The target is the DUF721 domain-containing protein from Corticibacter populi.

Target sequence: MRLEQIVQRSPLLAQLAQQAGQAARLLELVRPLLPVALRSTVQAGPVEGEQWCLIVPNSAAAAKLRHLSPDLLAHLQAHWQAQRAASAPGQDPASALPTLPRITQLRLRIGSAQGQPPVAGEQK

Starting minibinder: NSPEEKEEIERFFSQFMLFFLLVYEEEKDPEIRRKYMEAFKEFYEAFMEAMREMEEEEEEEEEEN

Modelled complex:
């Protein structure tokens, strides 16, 4: 297949693929902390600075995720600190993995692939 | 073999499409939006070509048998 080659030829597509891969890795880090009902319905959105966007299907899911946010952020912070220690001088670069960004905030967005349409004015 | 390859291609396409829509929806600069659409059309054409190649392989096997 040529899909990966097409993506690599286009700077815009390569950037999107990198962002999508990064978001997927972040989601896999937090997925075990999620209740079963959320594990299949939460989608990973983009990282913007130190803020990571998560997409949820409805406001009830958003409320559950908001309640979990301190635990999710603590877990992400612990992984980020472990990453920094692994990147110290003297580490074997042959097994180096792309590093994940530091995440200090979660932004929850309702909608997209399966959600209810938001009521006018509710998103702002 | 072939089912696994098809699933991998479909999964890659679905994940890429989701991210494209999220980024495209928030982009307001018309020139950048146009470049995203041009790149996406190229990606979509590659996806359709991959699916078509799989169908051609199936047809060739059936005709030889």
């Amino acid at each position: 297949m040529r899909l990966e080659q097409i993506v690599q030829r286009s700077p815009l597509l390569a950037q999107l693929a990198q962002q999508a891969g990064q978001a997927a890795r972040l989601l896999e880090l937090v997925r075990p902390l999620l209740p079963v009902a959320l594990r299949s319905t939460v989608q990973a959105g983009p990282v913007e600075g130190e803020q990571w966007c998560l997409i949820v299907p409805n406001s009830a899911a958003a409320a559950k995720l908001r309640h979990l946010s301190p635990d999710l952020l603590a877990h992400l912070q612990a992984h980020w600190q472990a990453q920094r220690a692994a990147s110290a001088p003297g580490q074997d670069p042959a097994s180096a993995l792309p590093t994940l960004p530091r995440i200090t905030q979660l932004r929850l967005r309702i909608g997209s692939a399966q959600g209810q349409p938001p009521v006018a004015g509710e998103q702002k | 073999n072939s089912p696994e390859e098809k699933e991998e291609i479909e999964r890659f396409f679905s994940q890429f499409m989701l991210f494209f829509l999220l980024v495209y929806e928030e982009e307001k600069d018309p020139e950048i939006r146009r470049k995203y659409m041009e790149a996406f059309k190229e990606f979509y054409e590659a996806f359709m070509e991959a699916m078509r190649e799989m169908e051609e392989e199936e047809e060739e096997e059936e005709e030889e048998n």

All structures and binding outcomes here are computed predictions, not measurements.

## Design 1

A39→I and E42→G, both in the binder's second helix, give weaker predicted binding. Neither this design nor the starting one has a reliable placement on the target, so contacts cannot explain the difference. The starting sequence remains the template, the best design so far and the basis for the next.

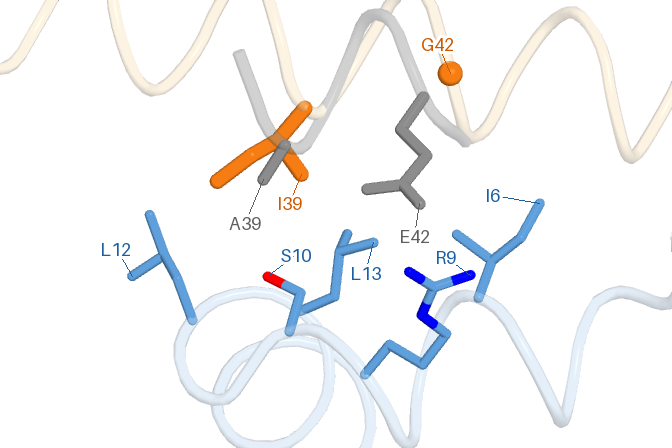
A39→I and E42→G with target I6, L12 and L13; old side chains are gray, new ones orange and target residues blue. Each close-up shows one of several predicted models, with close polar atoms joined by dashes; some don't hold up in repeat predictions, and the text doesn't count them.

## Design 2

With F12→W, Q15→F and A39→W, the binder is predicted to bind worse. Its position on the target is still uncertain, leaving the effect of these bulky aromatics unexplained, and none is kept.

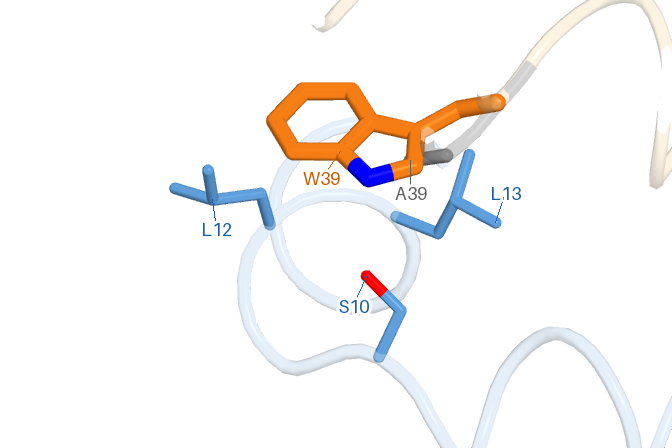
A39→W with target S10, L12 and L13.

## Design 3

Q15→E and A50→D strengthen predicted binding, and both enter the template. The binder now has a defined pose, in which D50 lies against target M1 and R2, forms a salt bridge with R2, and hydrogen-bonds to the backbone of R2 and L3. Alanine can make none of those polar bonds. Binder E15 has no stable partner on the target, so the aspartate is the likelier contributor, though it is not tested alone.

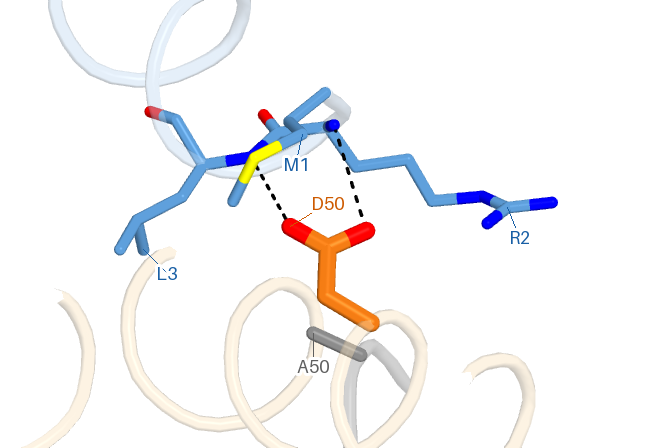
A50→D with target M1, R2 and L3.

## Design 4

The pair A39→T and F40→R is predicted to be harmful and is dropped. In the template, A39 rests against target L13 and F40 grazes it; afterward, the pose is uncertain. Placing a hydroxyl and a charge beside that leucine plausibly spoils a nonpolar contact.

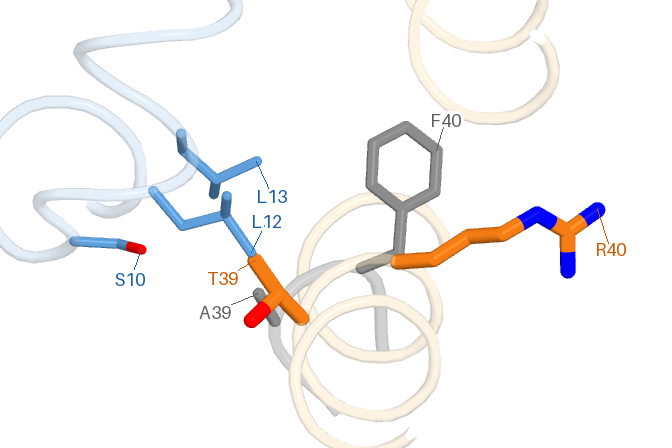
A39→T and F40→R with target S10, L12 and L13.

## Design 5

L22→F, K35→R and Y36→D make predicted binding far weaker, so the template stands. Binder L22 originally meets target I55, K35 brushes target L12, and Y36 covers target L12 and L16. The variant cannot be placed reliably. A carboxylate facing two leucines is a reasonable suspect, but the three effects cannot be separated.

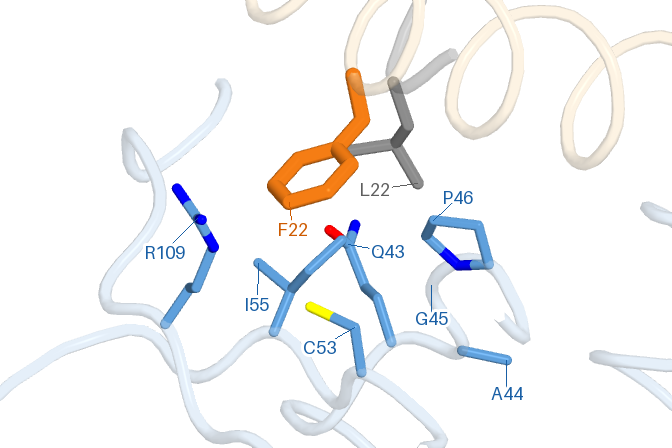
L22→F with target P46, C53, I55 and R109.

## Design 6

I9→L and E26→D leave predicted binding about the same and are not adopted. Binder L9 keeps the contact with target M1 and adds target L3, while binder M54 also reaches M1. D26 retains the salt bridges to target R107 and R109 but sits near the like charge of target E48. Extra packing and repulsion may cancel.

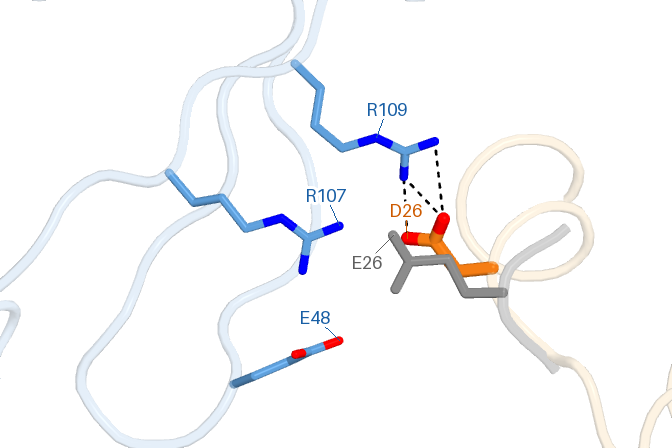
E26→D with target E48, R107 and R109.

## Design 7

A binder carrying F47→V and D50→R is predicted to bind worse and is set aside. V47 loses the phenylalanine's contact with target L3 and only skims target I6. R50 gives up the salt bridge and backbone hydrogen bonds, just grazing target M1, and nearby contacts rearrange. Arginine is probably a poor partner for the target's positive R2, and the smaller valine may add to the loss.

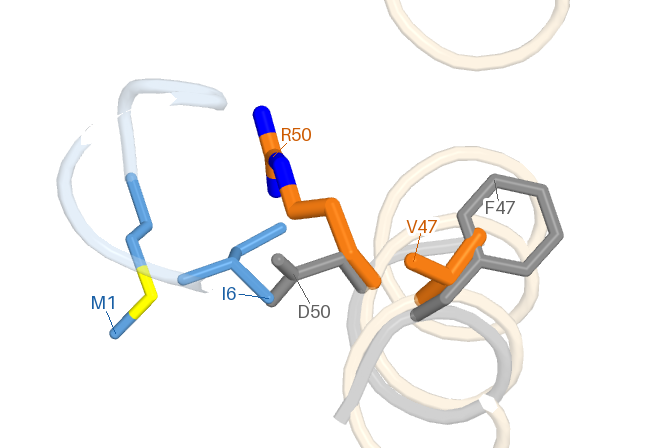
D50→R and F47→V with target M1 and I6, the old binder laid onto the new pose.

## Design 8

Together, E25→K, F43→G and E49→Y are predicted to be very harmful, and the template is unchanged. Its E25 and E49 form salt bridges with target R109 and R2, respectively, while F43 nestles among target L3, V7 and L13. The variant has no dependable pose. Losing both acids and the ring could explain this, and glycine also tends to destabilize helices.

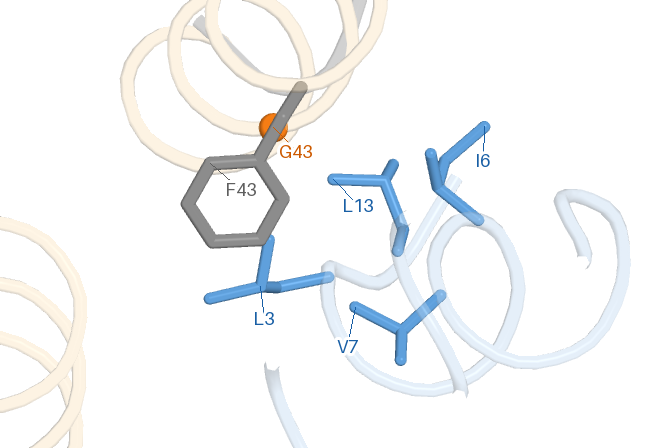
F43→G with target L3, I6, V7 and L13.

## Design 9

E5→Y, E26→A and D50→T weaken predicted binding and are discarded. Binder E5 has no lasting target contact to lose, but E26 pairs with target R107 and R109, and D50 holds the target's N-terminus. The pose becomes uncertain, probably because neither alanine nor threonine can replace those salt bridges.

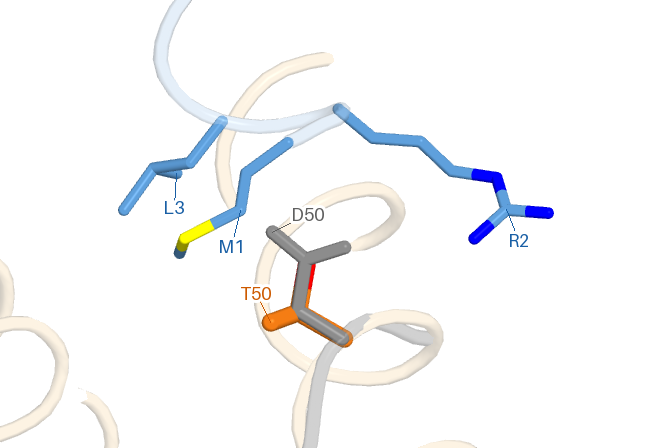
D50→T with target M1, R2 and L3, the variant laid onto the template's pose.

## Design 10

With M17→K and F19→M, the design is predicted to bind better and becomes the template. Position 17 makes no steady contact either way, and binder M19 meets the same target residues as the phenylalanine: Q19, A20, G45 and P46. Elsewhere, binder L18 gains target Q43 and F20 gains target L16, while E42 loses target I6 and D50 loses target M1. Flexible methionine may let the first helix settle more comfortably.

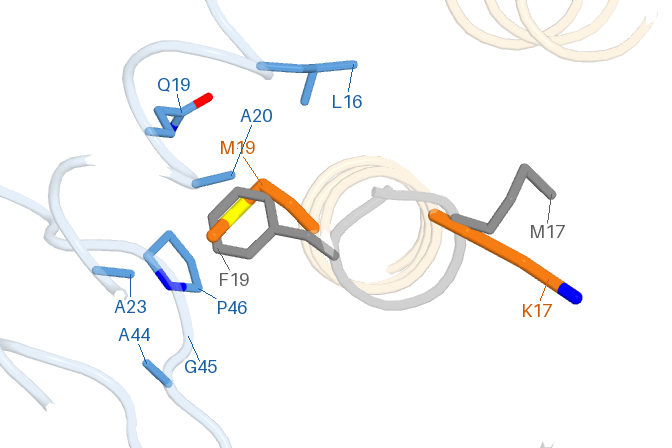
F19→M and M17→K with target L16, Q19, A20, G45 and P46.

## Design 11

F43→L and E53→P lead to weaker predicted binding, and neither is retained. Binder L43 touches target L3, I6 and V7 but falls short of L13, and P53 loses a faint contact with target R2. Binder A46, E49 and D50 each also lose an interaction with target R2 or L3. Proline may distort this end of the helix, so the smaller side chain at 43 cannot take all the blame.

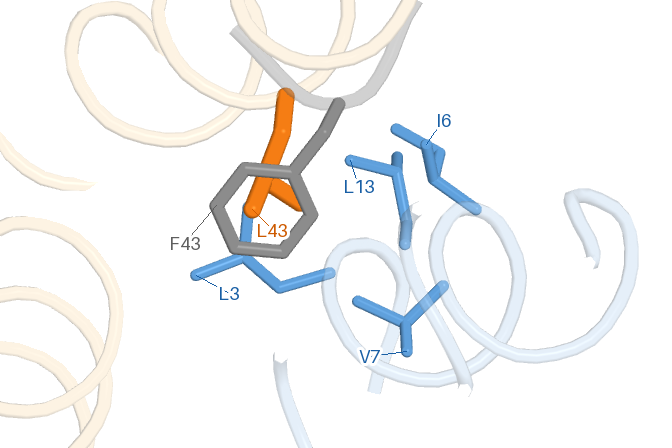
F43→L with target L3, I6, V7 and L13.

## Design 12

The combination of F12→Y, E26→K and E53→D is predicted to be helpful and carries forward. Binder position 26 switches partners, trading salt bridges with target R107 and R109 for one with target E48. D53 turns a glancing contact with target R2 into a salt bridge, while position 12 stays marginal. The new charge pairs seem the best explanation, though their shares are unknown.

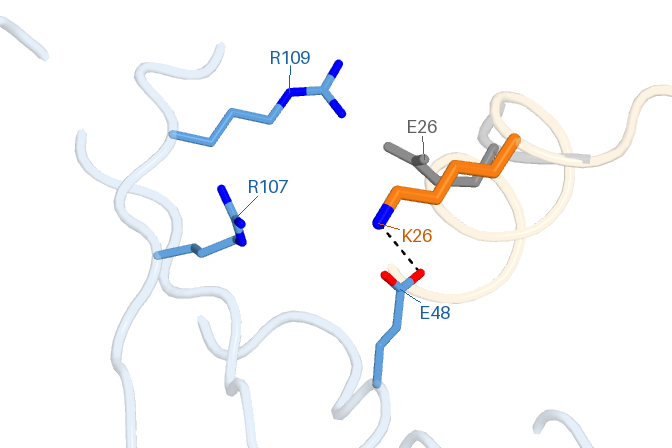
E26→K with target E48, R107 and R109.

## Design 13

After F16→V and A39→I, predicted binding is stronger, and the template takes both. Binder F16 spans target L13, L16 and A17, whereas valine keeps only A17. I39 adds target L12 to the existing L13 contact. Among other shifts, binder L18 takes over target I55 from L22, M19 reaches target L16, and Y44 reaches target V119.

Shrinking one side chain while enlarging another may improve the fit around the target's leucines. A39→I also appears in design 1, so its companions seem to matter.

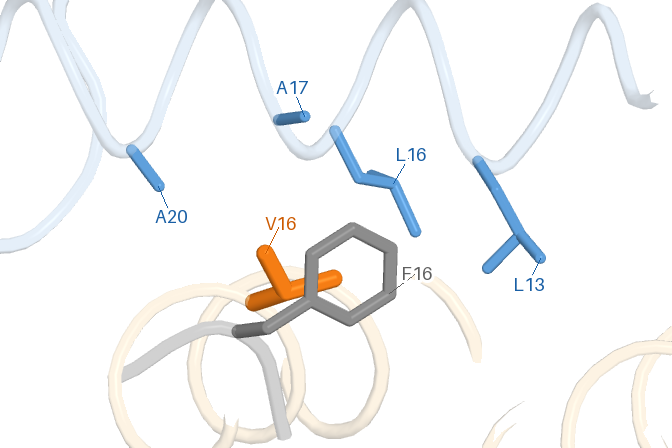
F16→V with target L13, L16, A17 and A20.

## Design 14

L18→A and M19→L yield a design predicted to bind far worse, so neither stays. Binder L18 lies against target I55 and A113, but alanine only brushes A113. Binder L19 keeps most of methionine's partners yet misses target L16, and Y44 loses target V119. Both side chains are shorter, and reduced hydrophobic contact is the likely cost.

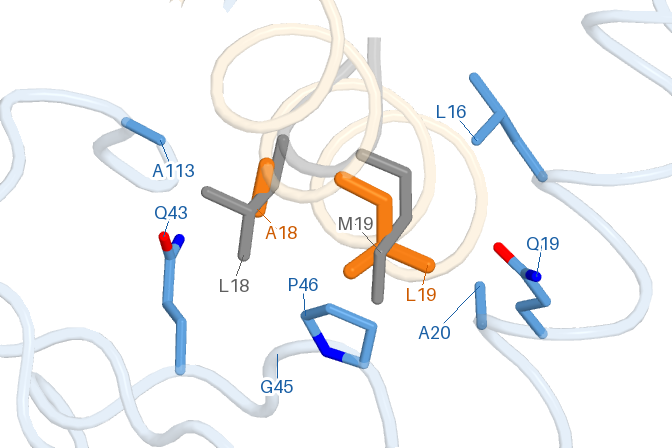
M19→L and L18→A with target L16, Q19, P46 and A113.

## Design 15

K41→L with D50→A is predicted to be harmful, and the template holds. Binder position 41 loses its contact with target V119. A50 merely grazes target M1, without the salt bridge or backbone hydrogen bonds, and binder A46, F47 and E49 lose packing against target R2 or L3. This again suggests that D50 anchors its neighborhood.

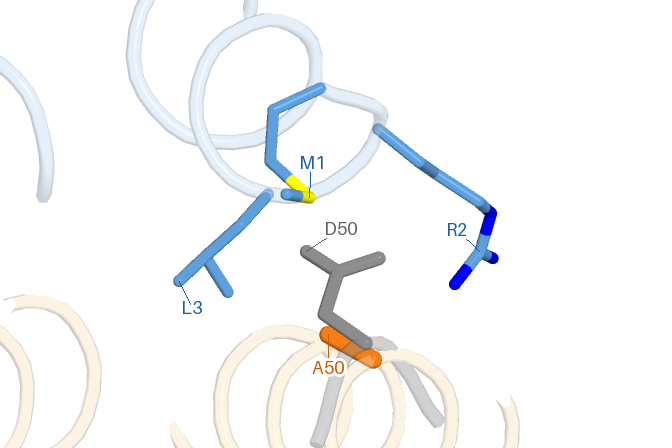
D50→A with target M1, R2 and L3.

## Design 16

With L18→I, L22→F and Y36→N, the binder is predicted to bind better, and all three are kept. Binder L22 reaches only target P46, while F22 extends across P46, C53, I55 and R109. I18 moves from target I55 and A113 to Q43, and N36 preserves the contact with target L12.

The ring's wider coverage plausibly helps. L22→F is also part of design 5, so that loss may stem from the accompanying substitutions or the earlier template.

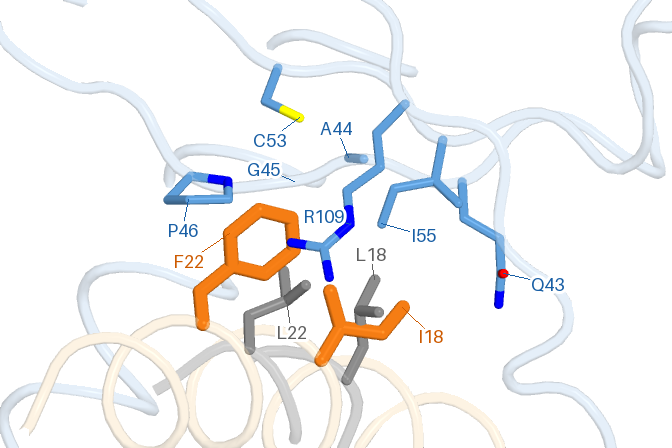
L22→F and L18→I with target Q43, P46, C53, I55 and R109.

## The resulting binder

Design 16 is the best overall and is predicted to bind far better than the start, with a confidently modelled interface. It carries F12→Y, Q15→E, F16→V, M17→K, L18→I, F19→M, L22→F, E26→K, Y36→N, A39→I, A50→D and E53→D.

Final sequence: NSPEEKEEIERYFSEVKIMFLFVYEKEKDPEIRRKNMEIFKEFYEAFMEDMRDMEEEEEEEEEEN

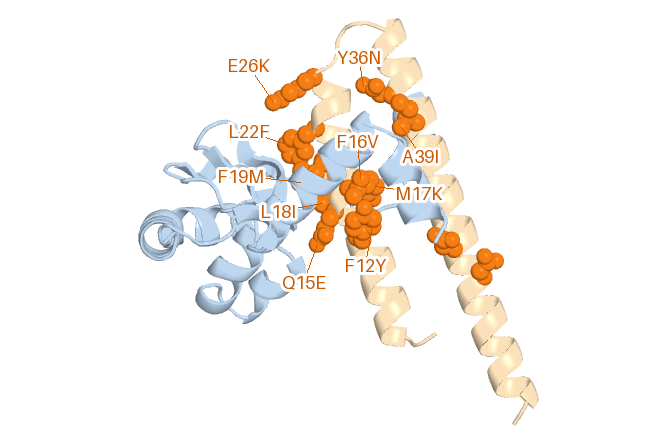
The final complex, with the target pale blue, the binder pale orange and side chains that differ from the start as orange spheres.

## What the predictions favor

Because substitutions always come in groups, preferences at single positions are inferences. The best supported is aspartate at binder position 50, which engages both the side chain of target R2 and the nearby backbone. Binder E49 and D53 pair with the same arginine.

Along the target's helices, the predictions favor nonpolar binder residues: F43 and F47 around target L3, I39 against target L12 and L13, and a compact V16 beside a flexible M19. Toward the target's strands, they favor an aromatic at binder position 22 and a substantial aliphatic side chain at 18. Binder E25 and K26 complement target R109 and E48, respectively.

The predictions disfavor designs that replace D50, cut back position 18, 43 or 47, put glycine or proline into the second helix, or introduce charges at 36 or 40, next to the target's leucines.